# Antibody Fv designs against mitochondrial thioredoxin

Target, the thioredoxin domain of bovine mitochondrial thioredoxin: TFNIQDGPDFQDRVVNSETPVVVDFHAQWCGPCKILGPRLEKVVAKQHGKVVMAKVDIDDHTDLALEYEVSAVPTVLAMKNGDVVDKFVGIKDEDQLEAFLKKLIG

Starting Fv, numbered sequentially along each of its heavy (H:) and light (L:) chains: VH: QVQLVQSGAEVKKPGASVKVSCKASGYTFTDYAINWVRQAPGQGLEWMGEIYPSYDYTYYDEKFQGRVTMTRDTSISTAYMELSRLRSDDTAVYYCARRDYLTGGGSDYWGQGTTVTVSS VL: DIQMTQSPSFLSASVGDRVTITCRASQSVSKYLAWYQQKPEKAPKRLIYKASTLDSGVPSRFSGSGSGTEFTLTISSLQPEDFATYYCQQLGGQSHTFGQGTKLEIK

Predicted starting complex, target first:
């Protein structure tokens, strides 16, 4: 799990990643984000490196939120080979997150 | 123009429940959180909780846990707050207010308020 | 929960005065603080969000500052329409609590 620092960081670690990436768009003031974030981190850790998690604070990266059409937090994108292949908004339980990641990993 | 229109005043006995509605218009209902704030006569603002209509998330302040339920019906752009086991100190004006999902800026539009009187 | 303490609770001032209202948080709320004005029998009106951003249509005599645990609302030259009660609200915690309010009255 890593926090995106800027646009070039996002390009390098997410868009150009050889490993599928889940991108968690969040904010400090977002109540549901505080539930989802740790839950997603836990489920990603169980995948033993088959997927990595990137975190984007929308208050620090309004340009990325706009570019990826994030209209609410939390929003999670599933990204593979630089493309968004799935997304959801809001909270998921661990079983739902495992299903979401399984589709991404294969 | 953004509007939040609340249901009318209520008079209740102790032990009863009240359900206040908040109908939104002039914006996309599911793009904003709705929070509920009350104000007892002569007192300050008290945050009760919030709902995110797009995915049915709620969070309630500890003071109201177990007595408050916040719901919504996205088909009619309406949020609801229900407070149960009413006491005389629940007498207050109850406001709904919207807060956007992206800026963390607090509530930009407020309903007109609903007076709930609990006779002791 | 994060506790918000407003000071003063009551302030008496004259038209033209500069006034300052302070909110202190029990723990950091970063910049996520809003200021509201409320007149009798009316809903609150947001003045400032994210500590220092002036809401649309709010006169420039209002300004906000602060970050972390201490925040200030300043009215640089008080006008007759500014006599009201003022509240801060933090959004850094899960509960978005208000300060207890500052009633600003004409001297």
């Amino acid at each position: 799990t890593f926090n995106i620092q800027d646009g070039p960081d996002f390009q390098d670690r997410v868009v150009n990643s050889e490993t599928p990436v889940v991108v968690d768009f969040h904010a400090q003031w977002c109540g549901p984000c505080k539930i989802l974030g740790p839950r997603l981190e836990k489920v990603v850790a169980k995948q033993h490196g088959k997927v990595v998690m990137a975190k984007v604070d929308i208050d620090d990266h309004t340009d990325l939120a706009l570019e990826y059409e994030v209209s609410a937090v939390p929003t999670v994108l599933a990204m593979k080979n630089g493309d968004v292949v799935d997304k959801f908004v809001g909270i998921k339980d661990e079983d739902q997150l495992e299903a979401f990641l399984k589709k991404l990993i294969g | 123009q953004v509007q939040l229109v609340q249901s009318g005043a209520e008079v209740k006995k102790p032990g009863a429940s009240v359900k206040v509605s908040c109908k939104a218009s002039g914006y996309t209902f599911t793009d904003y959180a709705i929070n509920w704030v009350r104000q007892a006569p002569g007192q300050g603002l008290e945050w009760m909780g919030e709902i995110y209509p797009s995915y049915d998330y709620t969070y309630y302040d500890e003071k109201f846990q177990g007595r408050v339920t916040m719901t919504r019906d996205t088909s009619i752009s309406t949020a609801y707050m229900e407070l149960s086991r009413l006491r005389s100190d629940d007498t207050a004006v109850y406001y709904c207010a919207r807060r956007d999902y992206l800026t963390g800026g607090g509530s930009d539009y407020w309903g007109q308020g609903t007076t709930v009187t609990v006779s002791s | 929960d994060i506790q918000m303490t407003q000071s003063p609770s009551f302030l008496s001032a004259s038209v033209g005065d500069r006034v300052t209202i302070t909110c202190r948080a029990s723990q950091s709320v970063s910049k996520y603080l809003a200021w509201y004005q409320q007149k009798p029998e009316k809903a609150p009106k947001r003045l400032i969000y994210k500590a220092s951003t002036l809401d649309s249509g709010v006169p420039s005599r209002f300004s906000g500052s602060g970050s972390g645990t201490e925040f200030t609302l300043t009215i640089s030259s008080l006008q007759p329409e500014d006599f009201a009660t003022y509240y801060c609200q933090q959004l850094g915690g899960q509960s978005h609590t208000f300060g207890q309010g500052t009633k600003l009255e004409i001297k």

All structures and shifts in binding described here were predicted by computation, and none was measured.

## CDR-H2 and the surface around target Pro32

The first design, H:Y57V/H:R99Y, underperformed the starting Fv in silico. H:Tyr57 had rested against target Gly31, Pro32, Ile35 and Ile91, while H:Arg99 only grazed target Trp29. Valine probably could not cover that nonpolar patch as the ring had, but the variant had no reliable pose and the effects of the two changes could not be separated.

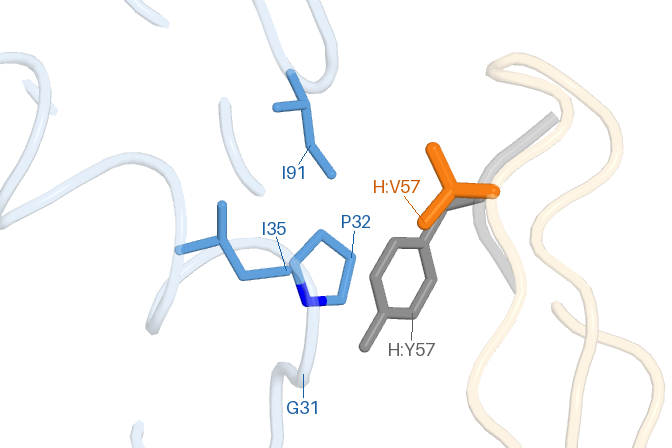
H:Y57V is overlaid on the earlier pose beside target Gly31, Pro32, Ile35 and Ile91, with the old side chain gray, the new one orange and the target blue. Dashes in these pictures mark polar contacts in a single prediction; only those that persist from model to model count as bonds in the text.

H:E50S was predicted to weaken binding relative to the starting Fv, still the current lead. H:Glu50 had made no consistent target contact, and the serine variant could not be placed with confidence, so contacts did not explain the loss. The glutamate may have supported the neighboring loops.

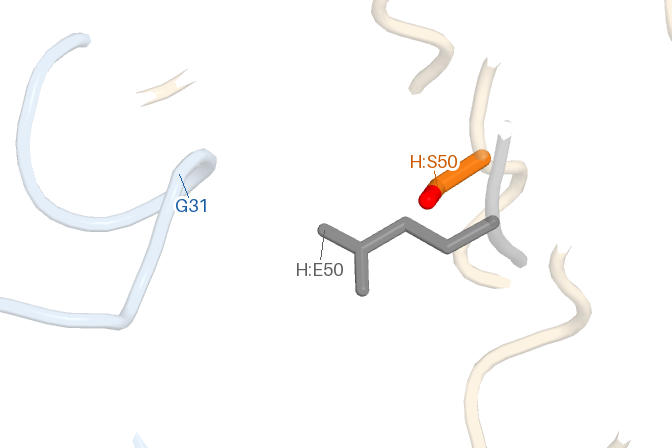
H:E50S is shown near target Gly31.

With H:Y57R, predicted binding weakened sharply. No dependable pose emerged, but this single change isolated the value of H:Tyr57. A flexible, charged arginine was presumably a poor substitute for a flat ring against the target's glycine, proline and isoleucines.

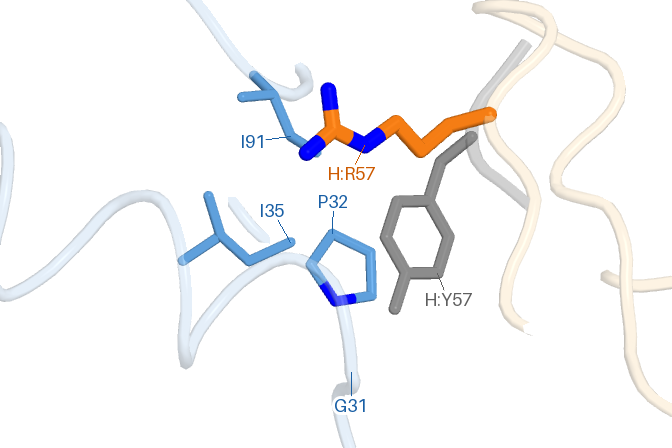
H:Y57R is overlaid on the earlier pose beside target Gly31, Pro32, Ile35 and Ile91.

H:Y55W/L:Y32K greatly underperformed the current lead in silico. H:Tyr55 had lain against target Pro32, Pro74, Val89 and Gly90 and hydrogen-bonded to the Val73 backbone. L:Tyr32 had covered target Gln28, Trp29 and Asp59, with a hydrogen bond to the aspartate. Tryptophan may have been too bulky, or lysine unable to replace aromatic packing despite the nearby negative charge. Without a trustworthy pose, the cause remained open.

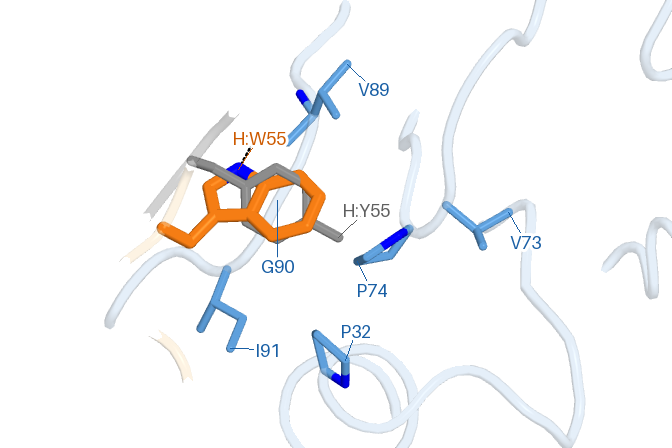
H:Y55W is shown among target Pro32, Val73, Pro74, Val89, Gly90 and Ile91.

Combining H:Y57M/H:T103Y was predicted to weaken binding substantially. The design removed the ring from the target's Pro32 and Ile35 patch and added one where H:Thr103 had only brushed target Trp29 and Asp59. Its binding geometry was uncertain. Losing H:Tyr57 was a plausible cause, given the earlier replacements, though crowding at H:103 could have contributed.

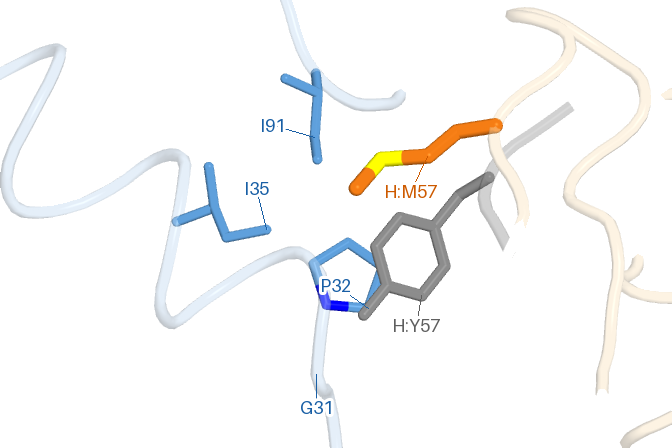
H:Y57M is shown with target Gly31, Pro32, Ile35 and Ile91.

## The loops facing target Gln28, Trp29 and Asp59

L:S30N/L:Y32L left predicted binding about the same and was not carried forward. L:Leu32 kept the packing against target Gln28 and Trp29 but lost the tyrosine's interactions with Asp59. L:Asn30 hydrogen-bonded to target Gln28, which the serine had scarcely reached, and the L:Gly92 backbone also gained a bond to it. These gains may have offset the loss at Asp59.

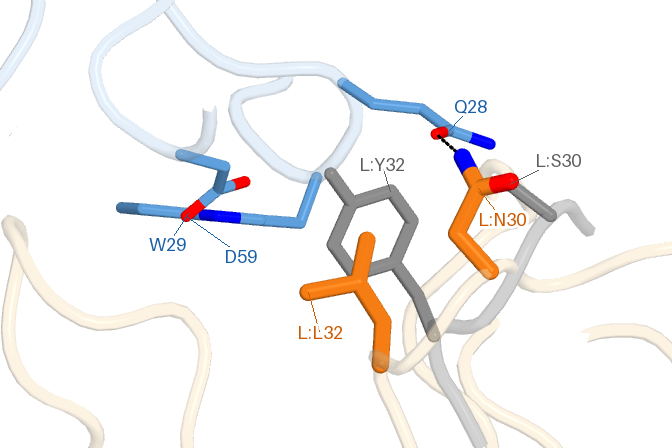
L:S30N/L:Y32L is shown with target Gln28, Trp29 and Asp59.

The H:G104I/L:Y32K design underperformed by a wide margin in silico. It put a branched side chain where H:Gly104 had skimmed target Trp29, and it removed the L:Tyr32 ring from the same area. No reliable pose was found. Both designs containing L:Lys32 thus fared very poorly, although each carried another change.

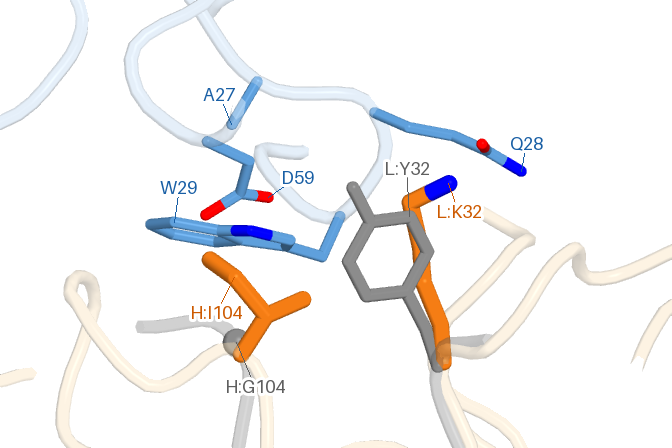
H:G104I/L:Y32K is overlaid on the earlier pose near target Ala27, Gln28, Trp29 and Asp59.

On its own, H:G104V was predicted to weaken binding. The variant had no well-defined placement on the target. Because the glycine had made so little contact, its value probably lay in leaving room beside target Trp29 or in allowing a loop shape that a beta-branched residue resists.

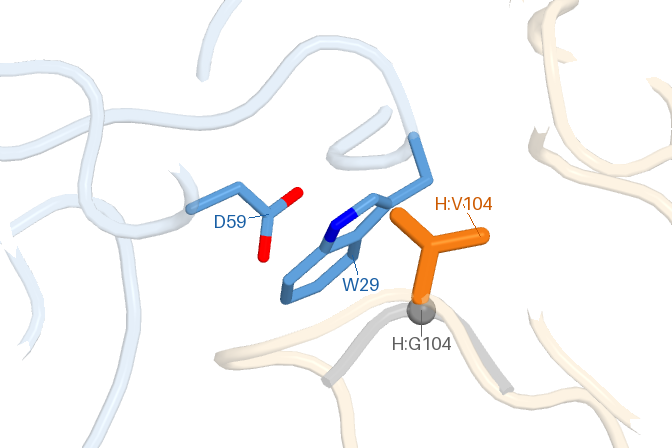
H:G104V is overlaid on the earlier pose near target Trp29 and Asp59.

## CDR-H3 and CDR-L3

H:Y101L outperformed the starting Fv in silico and became the current lead. Leucine retained the tyrosine's contact with target Ala72 and added a backbone-to-backbone hydrogen bond with Val73. Meanwhile H:Tyr55 gave up its own bond to target Val73 and its contact with Val89, and picked up Ile91. The smaller side chain may have let the CDR-H3 main chain approach closely enough to pair with the target loop.

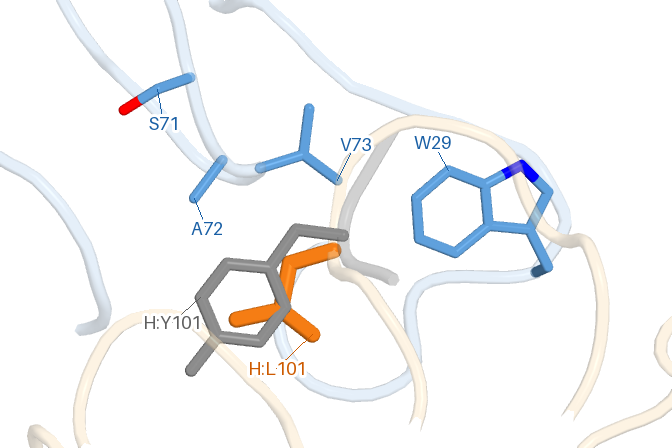
H:Y101L is shown with target Trp29, Ser71, Ala72 and Val73.

Adding H:R99Q/L:G92L was predicted to strengthen binding greatly, and both changes joined H:Y101L in the current lead. H:Gln99, like the arginine, only grazed target Trp29. Whereas the L:Gly92 backbone had hydrogen-bonded to target Gln28 in the previous lead, L:Leu92 packed against Gln28 and bonded through its backbone to target Lys34.

Elsewhere, new hydrogen bonds linked H:Asp31 to target Ser71 and L:Tyr32 to target Gln28, while H:Leu102 traded target Ile58 for Val70. The added leucine surface, the removal of a positive charge, or both may have settled the interface, but neither change was tested alone.

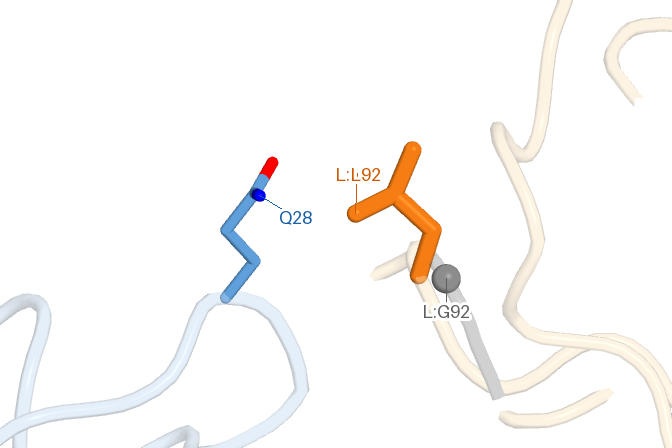
L:G92L is shown beside target Gln28.

Against this new lead, H:L102M/L:L91I underperformed heavily in silico. H:Met102 kept the leucine's contacts with target Val70 and Ser71 and also reached Ile58 and Ala72. L:Ile91 remained as marginal to target Trp29 as the leucine had been, and L:Tyr32 lost its hydrogen bond to target Gln28. Either change may have disturbed the fit of the loops enough to outweigh the broader packing.

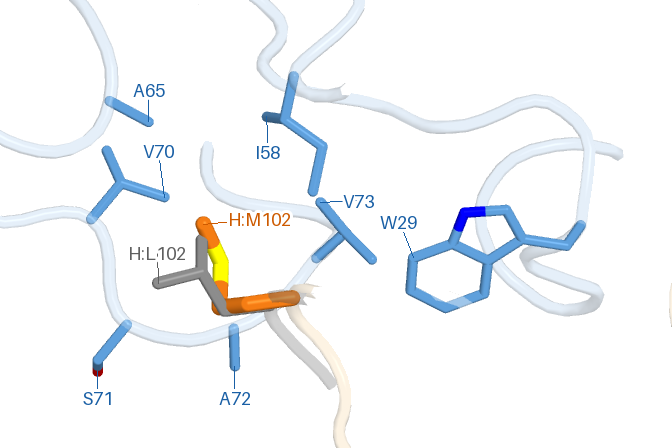
H:L102M is shown with target residues including Ile58, Val70, Ser71 and Ala72.

## CDR-L1 and target Asp59

A large predicted weakening of binding followed L:K31V. The lysine had only brushed target Asp59, and valine made no lasting contact. Although H:Leu102 regained target Ile58, the hydrogen bonds from H:Asp31 to target Ser71 and from L:Tyr32 to target Gln28 disappeared. The lysine may have helped orient the Fv through attraction to the aspartate, which needs no close packing.

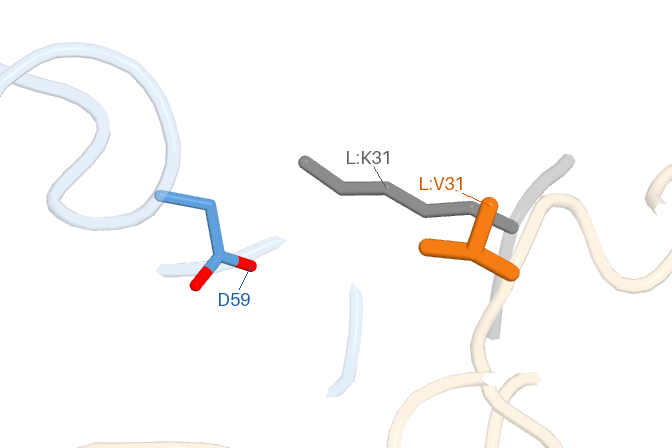
L:K31V is shown near target Asp59.

H:Y52T/L:Y32F underperformed the current lead in silico. H:Thr52 hardly reached target Pro32, against which the tyrosine had rested. L:Phe32 still met target Trp29 and Asp59, but lost the packing against Gln28 and the hydrogen bonds to Gln28 and Asp59. The missing ring at H:52 and the missing hydroxyl at L:32 were both plausible causes.

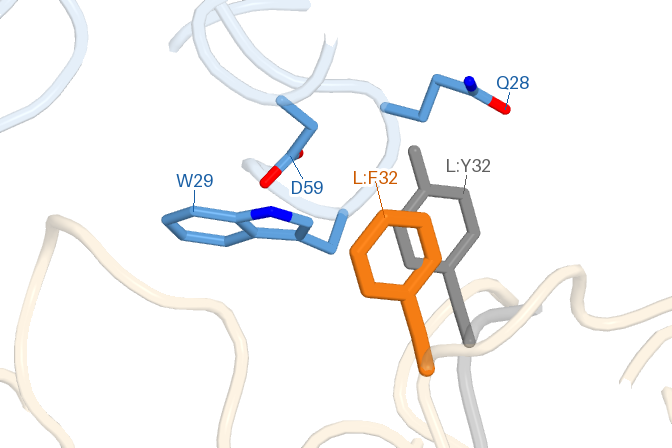
L:Y32F is shown with target Gln28, Trp29 and Asp59.

## The heavy chain at target Val73 and Trp29

H:Y55T/H:L101M was predicted to weaken binding severely. H:Thr55 kept target Gly90 and Ile91 but no longer spanned to Pro32. H:Met101 lay against target Trp29 and Val73, without the leucine's Ala72 contact or backbone bond, and H:Leu102 lost target Val70. The shorter reach at H:55 or the lost main-chain pairing could each have been costly.

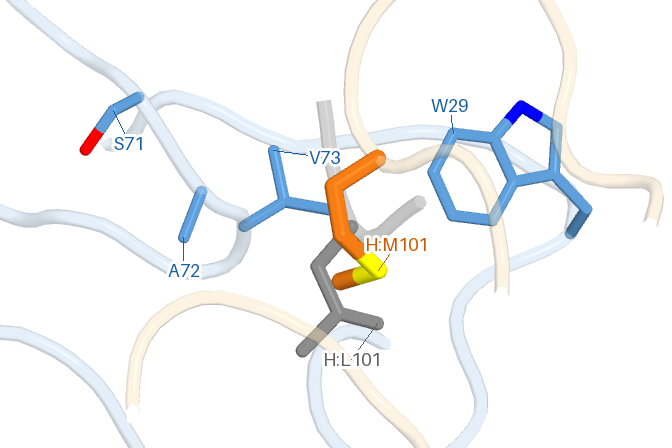
H:L101M is shown with target Trp29, Ser71, Ala72 and Val73.

The single change H:Q99Y underperformed in silico. Tyrosine packed against target Trp29, which glutamine had only skimmed, so the contacts alone did not account for the result. Fitting a large ring at the base of CDR-H3 may have cost more than the new contact returned.

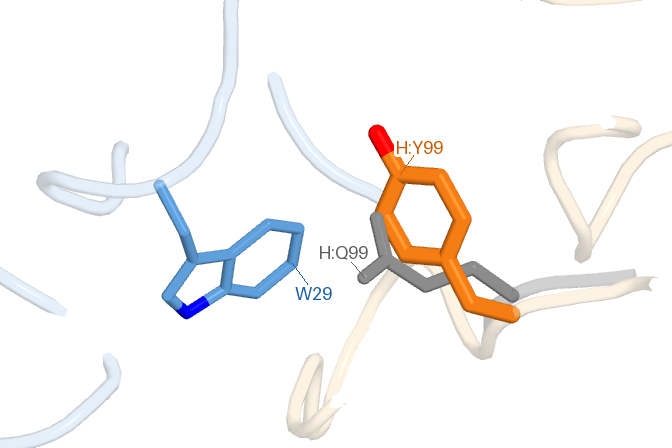
H:Q99Y is shown beside target Trp29.

## The interface as a whole

The best design carried H:R99Q/H:Y101L/L:G92L. It far outperformed the starting Fv in silico, and its interface was modelled with confidence.

Its sequence: VH: QVQLVQSGAEVKKPGASVKVSCKASGYTFTDYAINWVRQAPGQGLEWMGEIYPSYDYTYYDEKFQGRVTMTRDTSISTAYMELSRLRSDDTAVYYCARQDLLTGGGSDYWGQGTTVTVSS VL: DIQMTQSPSFLSASVGDRVTITCRASQSVSKYLAWYQQKPEKAPKRLIYKASTLDSGVPSRFSGSGSGTEFTLTISSLQPEDFATYYCQQLLGQSHTFGQGTKLEIK

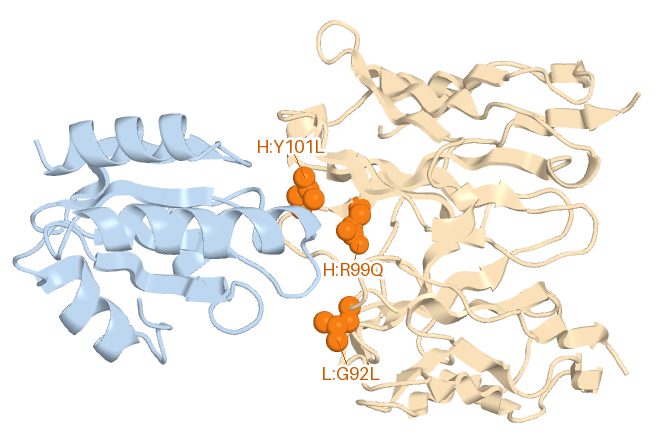
The final complex is shown with the target pale blue, the binder pale orange and the side chains of H:R99Q/H:Y101L/L:G92L as orange spheres.

The predictions favored keeping the rings of H:Tyr52, H:Tyr55 and H:Tyr57 over the nonpolar surface around target Pro32, with the most direct evidence for H:Tyr57. Along target Val70 to Val73, they favored leucine at H:101 with its backbone paired to Val73, accompanied by H:Leu102 and a hydrogen bond from H:Asp31 to Ser71.

Around target Gln28, Trp29 and Asp59, the preferred design combined packing with polar contacts. L:Tyr32 supplied both a ring and a hydroxyl, L:Lys50 formed a salt bridge with Asp59, and L:Lys31 added positive charge nearby. L:Leu92 and H:Gln99 were favored as a pair.

Single changes argued against arginine at H:57, serine at H:50, tyrosine at H:99, and valine at H:104 or L:31. Lysine at L:32 and methionine at H:57, H:101 or H:102 were disfavored only in combination with other changes. Overall, the predictions favored preserving the hydrogen bonds to target Gln28, Ser71 and Val73 over simply adding packing, and they called for care even at binder positions that scarcely touched the target.